A site that mixes aromatic rings, acidic side chains and exposed glycine backbone poses an awkward problem: a binder has to cover the nonpolar surface without stranding polar groups away from water. Here the site lay on the helices and loops of the uncharacterized rice protein Os08g0218700/LOC_Os08g12160, and the binder was an antibody Fv.

Target: AKEEKPVVVLPPAAAPGEAPSADAAAFVRSCCDTALQADRDGSSFCYYHLLPYAAFFEGNQVKVAEVAATILSTNLWVYVDQLRKVQGGAGKGDPNLNACVDDFSVAAGENITREALQSLGRLAAAGNGKRSKEDLENAQKWIKGVEKPYNGGIGKASGCEIGYLFTYSDDLPAQKTLGYTFDTASSLINHIKL

Starting design: VH: EVQLVQSGAEVKKPGASVKVSCKASGYTFTSYYIHWVRQAPGQGLEWIGWINPSGGSTYYNEKFQGRATLTADTSTSTAYLELSSLRSEDTAVYYCARHRYGWYYYFDLWGQGTLVTVSS VL: DIVMTQSPDSLAVSLGERATINCKSSQSVLYSEYNKNYLAWYQQKPGQPPKLLIYWASTRESGVPDRFSGSGSGTDFTLTISSLQAEDVAVYYCQQYYSYPTFGQGTKVEIK

Backbone model:
């Protein structure tokens, strides 16, 4: 295909069965609990899925958000790929599915995703008190854009109604976790201190 | 306070229609689906369908297709269930319920219920 | 449809004693890739609407007392009230959300 997935590289995860240090694990727990304290299940999802990367974070909350955003980006790309396959097969001609492919493709757009992840990278690299408000706003704008199809295209007559996608649930496995990966990334980004 | 407040009890004859209201307050109405669930006397819970108040999309349990109509008025933050061609087996308490996230169909907020009695 | 079956239909338990309610689904509600069970528990006190207690099979909703716990996986689930209180007199329902929602028939819990 002519379209190219964003190239997004996760740091090395811990090997299967390899435990992170107690301090690294506690830091992940602290970040997740702080960002998602009102949502105990969301905080547990955050911890479980970020724990494999604990050695990478080195006490830097922005690295946690960056990895979470990278995971969201990957999950979102996988989901768009799944939607497109259903659109070409079992869902051919379904106008709601067509709207969902369009809305999620915009949300997964290569350029806006790359710009957001680069902004998070700059925030993570910046030193004490040197973090750019513009970079944080770019990341937050991207998260708002991803949220848009999640809300069923609020105010659009032809927007994506995700509730109708349940008819394809066996062909859309990424759908089962997308909400959690979104909530994790969004909460962590919105708790970044400048 | 976050709440769903429903209209009062109704007594109807077979063949009539009923319209039950559900007014939301304390949260952003258009960000959550509203589901309708009924409970016949001494019976369990039966799911009727959902409405997405943002844009008005609806989905119905097949059992109620053609008889149930779900609507929402975003200017008053109110959802409605209309059930037509009523029969005695439609006697039940009708609940509206809020769907916590757009992806997962468990209900974190319920209305107080509306008793609809259908008797000849 | 995924059929949810609860047992027992009713249960009488002395104050301070353990109450155990079982729920069985006609097919698995586990998404094995993330080890998440799409199962919720509700409490319905006399004259009141249902109230969410547990979601994801074992996660307590905010404000739900620690005496309520959920366990199980796949097709077999349990709600446990570790020390029954007078205010726990209610009907309890399990509900799956792996697909379109279906509910168990309910279990009535009474003080013995």

Structures and outcomes were computed, not measured, with each swap's effect inferred from how a model rated the predicted interface. Numbering is sequential along each chain. Binder positions are marked heavy or light, and unmarked numbered residues are the target's.

The first candidate, heavy G102H + L109S, ranked higher than the start. In CDR-H3, the glycine had only grazed the target's Tyr150 and Ile162, whereas histidine lay against Tyr150 and Asn151 and hydrogen-bonded to the latter. Heavy position 109 made no lasting contact either way. Filling empty space was a plausible explanation, though neither swap was isolated. Both were kept.

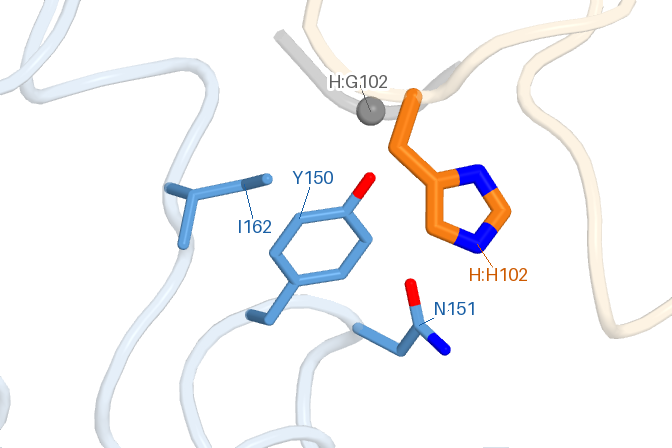
Heavy G102H beside target Tyr150, Asn151 and Ile162, with the old side chain gray, the new one orange and target residues blue. The close-ups each come from a single predicted structure, whose polar contacts are dashed; the text counts only contacts that most of the models share.

Heavy W103F + Y104W was predicted to weaken binding and was dropped. The smaller ring at heavy 103 still met Tyr150, Ile162, Gln175 and Leu178 but lost Gly179. The tryptophan next door covered Gly179 and Tyr180 without tyrosine's hydrogen bond to the Tyr180 backbone. Bonds to Asp39 and Tyr180 also vanished elsewhere, so lost polar pairing may have been the cost.

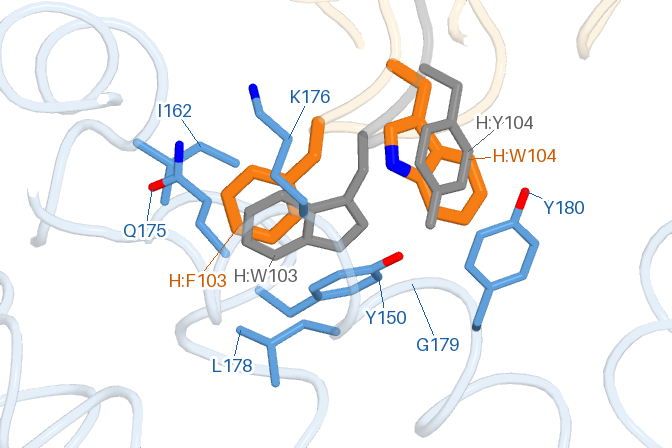
Heavy W103F + Y104W near target Tyr150, Ile162 and Tyr180.

With heavy R100P + W103F + Y105W + light Q27K, predicted affinity was slightly higher. Heavy Trp105 kept tyrosine's contact with Phe166 and extended over Gly163, where the lack of a side chain leaves room for a broad ring. Light Lys27 formed a salt bridge with Asp170, which glutamine had not engaged. Heavy Phe103 again gave up Gly179, and heavy 100 stayed off the target. The credit could not be divided, and all four were carried forward.

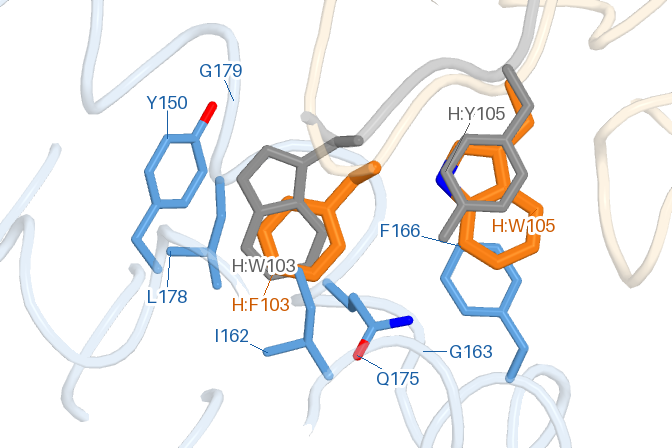
Heavy W103F + Y105W near target Ile162, Gly163 and Phe166.

Heavy P100S + Y101T + light E33Y ranked about level with the best design so far, which was retained. Heavy Tyr101 had rested on Asp183, while threonine only brushed Tyr150 and Asn151. The other two positions remained unengaged. New packing against Ile154 elsewhere may have offset the loss.

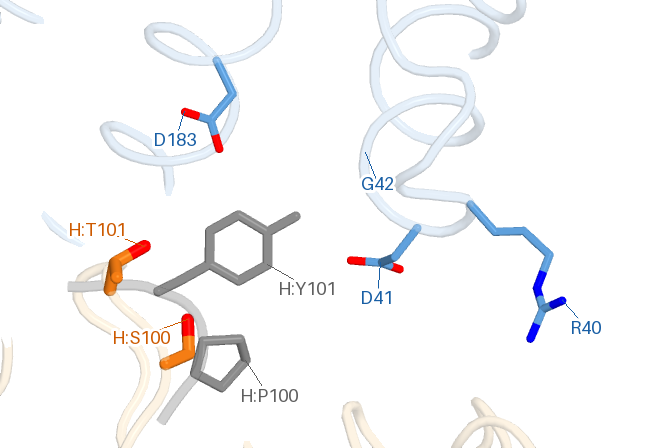
Heavy P100S + Y101T with target Arg40, Asp41 and Asp183.

Heavy S57Q + light K36H + T59Y + S99Y left predicted affinity essentially unchanged and was not adopted. Three marginal light positions gained partners: histidine met Phe45 and Tyr180, light Tyr59 met Asp41 and Ser44, and light Tyr99 met Ser169 and Asp170. However, the glutamine lost serine's hydrogen bond to Glu161, and heavy Phe103 left Tyr150 and Leu178. Gains at the rim seemed to be paid for elsewhere.

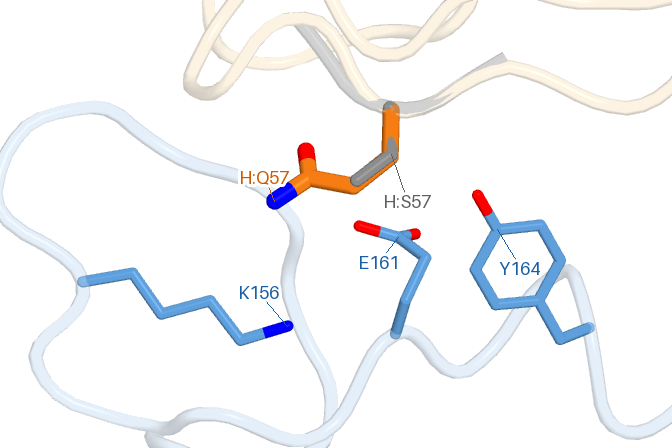
Heavy S57Q beside target Glu161 and Tyr164.

Heavy H99R + P100S was strongly disfavored by the calculation and discarded. Neither original residue had held the target steadily, and the candidate could not be placed reliably, so contacts offered no explanation. Because the serine had been tolerated earlier, a bulky arginine disturbing the base of CDR-H3 was the likelier, unproven cause.

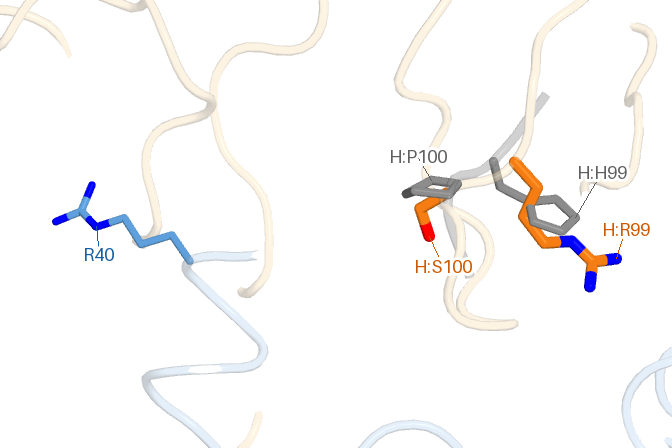
Heavy H99R + P100S with target Arg40.

Heavy S54N + G55S + S57N + P100S was predicted to strengthen binding and became the best design so far. In CDR-H2, heavy Ser55 settled against Lys156, which glycine had only skimmed, and added a hydrogen bond to Glu161. Heavy Asn57 preserved serine's contacts with Glu161 and Tyr164, while heavy 54 remained peripheral and heavy 100 unengaged. Meanwhile heavy Tyr101 bonded to Asp183 and heavy His102 to the Gly179 backbone. Carboxylates can accept several hydrogen bonds, so the group may have helped by satisfying them more fully.

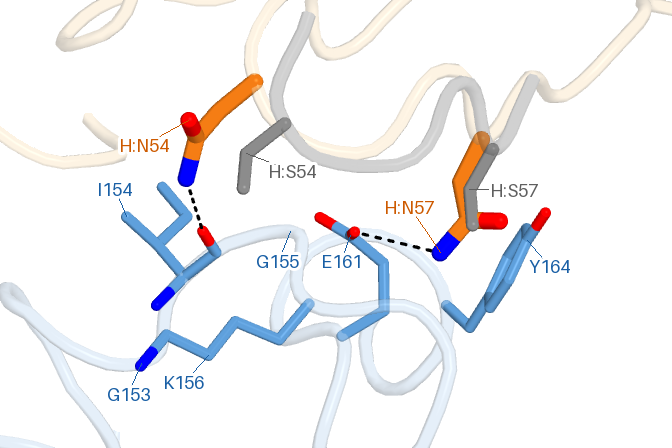
Heavy S54N + S57N near target Ile154, Glu161 and Tyr164.

Heavy Y101H made no appreciable difference to the ranking and was set aside. Histidine kept the hydrogen bond to Asp183 while its packing moved from Tyr180 and Asp183 to Gly179, suggesting that a smaller polar ring could do the job.

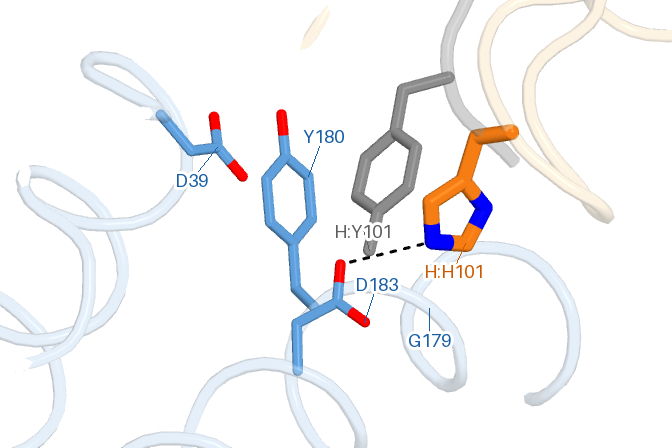
Heavy Y101H beside target Gly179, Tyr180 and Asp183.

Heavy Y101R also tied with the best design so far without replacing it. Arginine exchanged tyrosine's packing and hydrogen bond for a salt bridge with Asp183. Charged groups are costly to strip of water, which may explain the even trade.

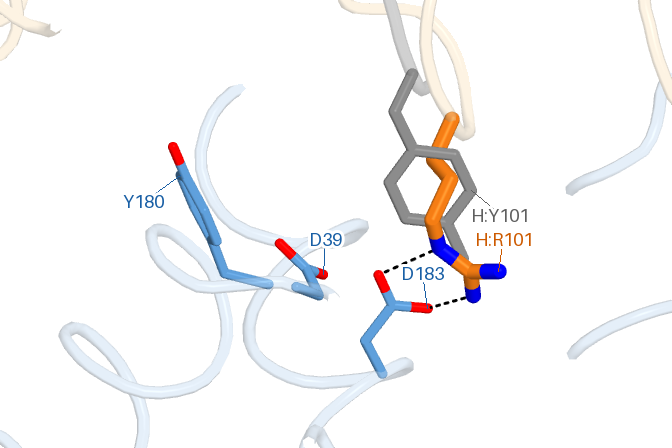
Heavy Y101R near target Tyr180 and Asp183.

For heavy Y101H + H102L + light S99K, predicted affinity held about steady, and nothing was carried forward. Heavy His101 bonded to Tyr150 as well as Asp183. Leucine packed against Tyr150, Asn151 and Ile162 but surrendered the bonds from heavy His102 to Gly179 and Asp183. The lysine replaced serine's bond to the Phe166 backbone with a salt bridge to Asp170. Opposing effects may have cancelled.

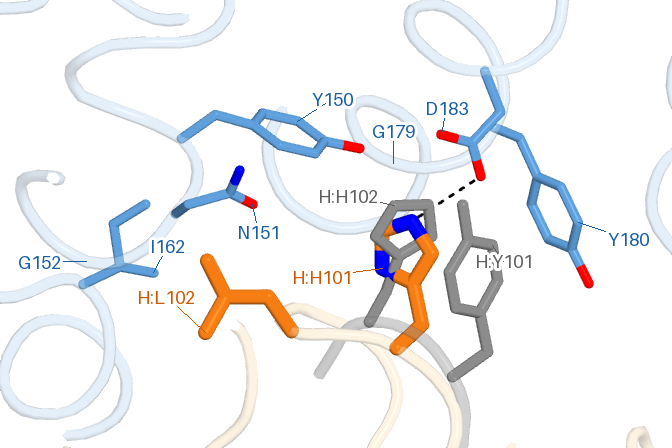
Heavy Y101H + H102L among target Tyr150, Ile162 and Asp183.

The calculation was indifferent to light N35R, so asparagine stayed. It had no steady partner, and even the longer arginine only grazed Tyr48, probably too little to matter.

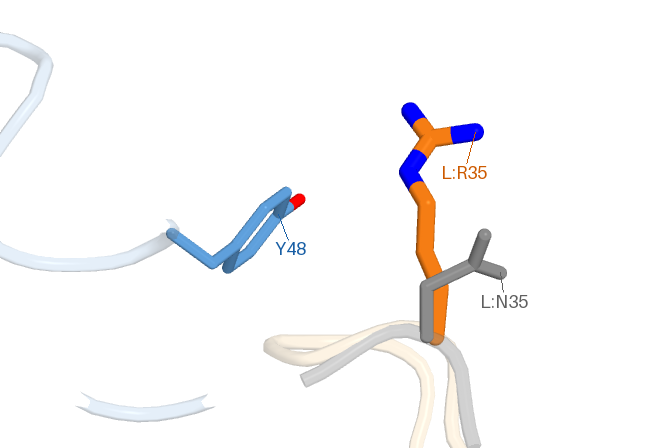
Light N35R near target Tyr48.

Heavy H102F ranked lower and was rejected. Phenylalanine still lay against Tyr150 and Gly179 and reached Phe182, but it could not reproduce histidine's hydrogen bonds to Asp183 and the Gly179 backbone. Heavy Tyr101 lost its bond to Asp183 too. This single swap suggested that the ring's nitrogens mattered beyond its bulk.

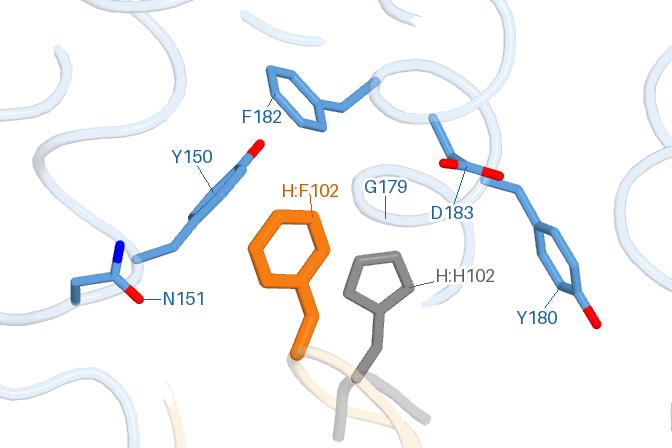
Heavy H102F beside target Tyr150, Gly179 and Asp183.

Light Y34W was expected to enhance affinity slightly and was kept. In CDR-L1, tryptophan retained tyrosine's contacts with Phe45, Tyr48, His49 and Thr177 and added Tyr180. The larger ring presumably covered this aromatic patch more completely.

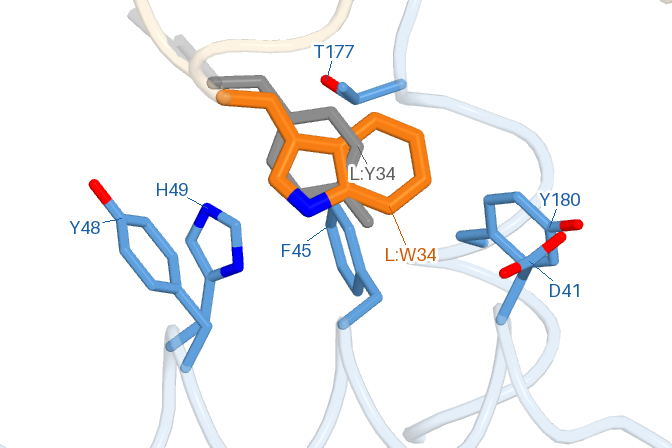
Light Y34W among target Phe45, Tyr48, His49 and Tyr180.

Heavy Y104F ranked about the same as the best design so far, and tyrosine was retained. Removing the hydroxyl cost a hydrogen bond to the Lys176 backbone but left the ring on Tyr180, implying that packing was this position's main contribution.

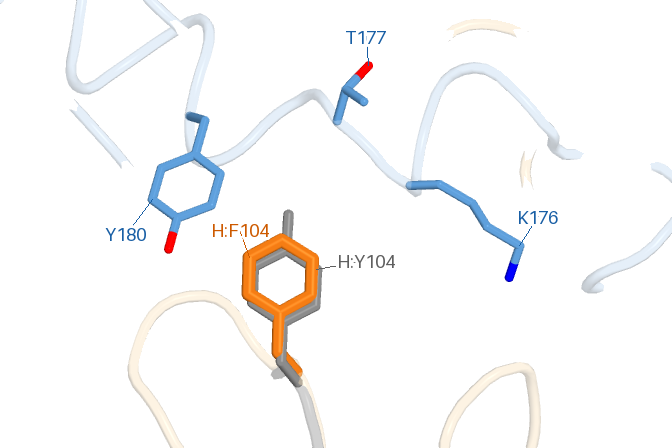
Heavy Y104F beside target Lys176 and Tyr180.

With heavy W50H + light K27N + Y98D, predicted affinity was far lower, and the candidate was discarded. Heavy Trp50 had covered Glu161, Gly163 and Tyr164, light Lys27 had paired with Asp170, and light Tyr98 had rested on Lys176. No dependable complex emerged to show the new contacts. Losing two large rings and a salt bridge together could account for the fall, but no single swap could be blamed.

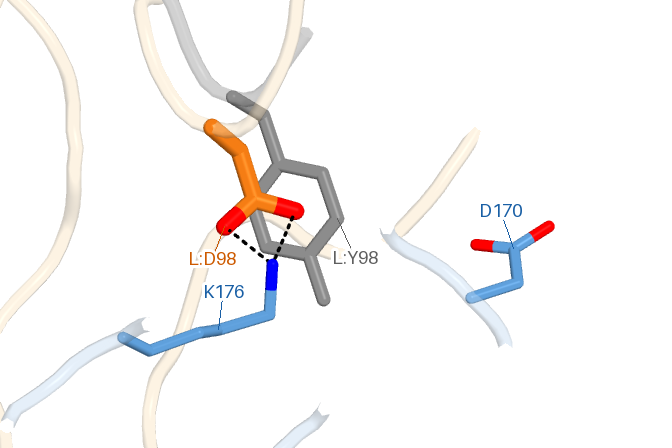
Light Y98D with target Asp170 and Lys176.

Heavy Y101H + H102L + light W34Y was expected to reduce affinity and was not kept. Heavy His101 still bonded to Asp183, but leucine offered only packing against Tyr150 and Ile162 in place of histidine's hydrogen bonds. Light Tyr34 let go of Tyr48 and Tyr180. The same heavy pair had broken even alongside light S99K, so the smaller ring or the absent lysine may have contributed.

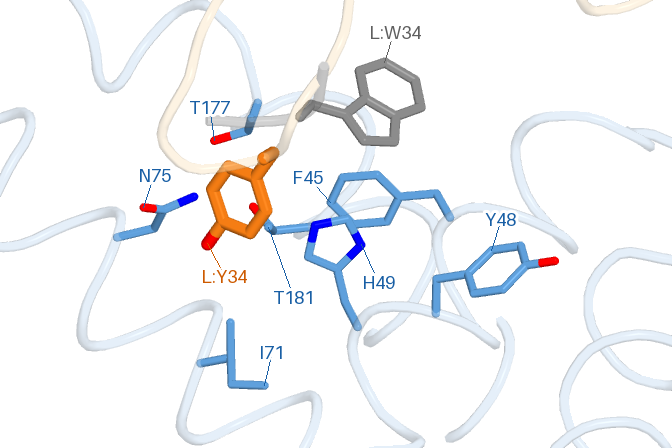
Light W34Y near target Phe45, Tyr48, His49 and Thr177.

The calculation disfavored light W34Y + T59Y, leaving the best design so far in place. Light Tyr34 kept all of tryptophan's partners and bonded to His49, while light Tyr59 packed against and bonded to Asp41, which threonine had not held. These apparent gains did not explain the result, although heavy His102 did lose touch with Tyr180.

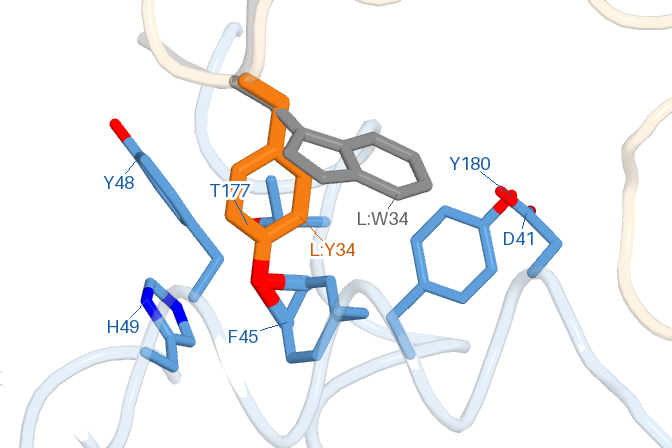
Light W34Y with target Asp41, Phe45, His49 and Tyr180.

Heavy H102Y + light W34Y ranked lower and was dropped. Heavy Tyr102 lay against Tyr150 and Ile154 without histidine's bonds to Gly179 and Asp183, and light Tyr34 lost Tyr48 and Tyr180. Both losses echoed the single swaps at these positions, so each probably played a part.

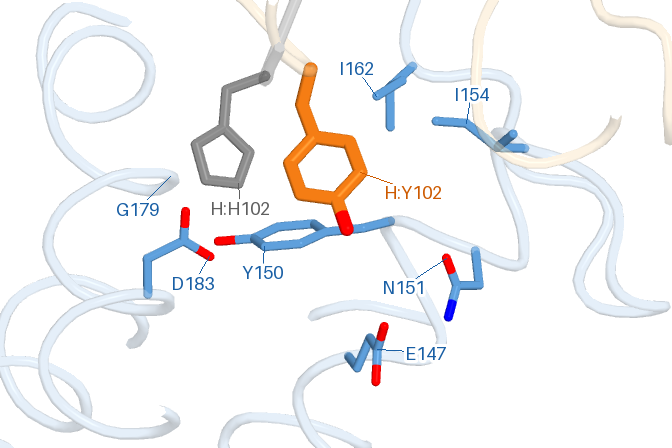
Heavy H102Y among target Tyr150, Ile154, Gly179 and Asp183.

The best design overall was the one completed by light Y34W. It carried heavy S54N + G55S + S57N + R100S + G102H + W103F + Y105W + L109S and light Q27K + Y34W, and it ranked far higher than the start, with a confidently predicted interface.

Final design: VH: EVQLVQSGAEVKKPGASVKVSCKASGYTFTSYYIHWVRQAPGQGLEWIGWINPNSGNTYYNEKFQGRATLTADTSTSTAYLELSSLRSEDTAVYYCARHSYHFYWYFDSWGQGTLVTVSS VL: DIVMTQSPDSLAVSLGERATINCKSSKSVLYSEWNKNYLAWYQQKPGQPPKLLIYWASTRESGVPDRFSGSGSGTDFTLTISSLQAEDVAVYYCQQYYSYPTFGQGTKVEIK

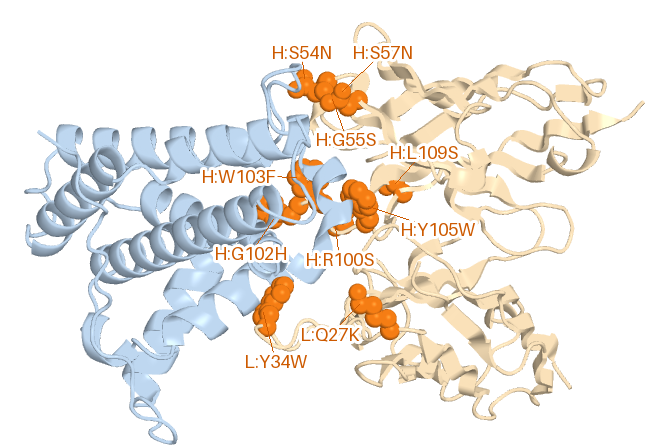
The final complex, with the target pale blue, the binder pale orange and side chains that differ from the start as orange spheres.

Against this target, the predictions favored hydrogen-bond donors at the acids and broad rings over the helices. Heavy Tyr33, Asn52, Ser55 and Asn57 surrounded the target's Glu161, and light Lys27 paired with its Asp170. Near the target's Asp183, heavy 101 accepted tyrosine, histidine or arginine, whereas heavy 102 did best with histidine, which both packed and hydrogen-bonded.

Aromatics carried the rest: heavy Trp50, Phe103 and Trp105 along the target's stretch from Glu161 to Phe166, tyrosine or phenylalanine at heavy 104 against Tyr180, light-chain tyrosines around Lys176, and preferably tryptophan at light 34 over the Phe45 patch. The predictions argued against phenylalanine at heavy 102 and, less certainly because the swaps came in groups, against tyrosine there, arginine at heavy 99, tryptophan at heavy 104, and smaller polar residues at heavy 50 and light 98. Extra contacts at the rim were not enough by themselves to raise predicted affinity.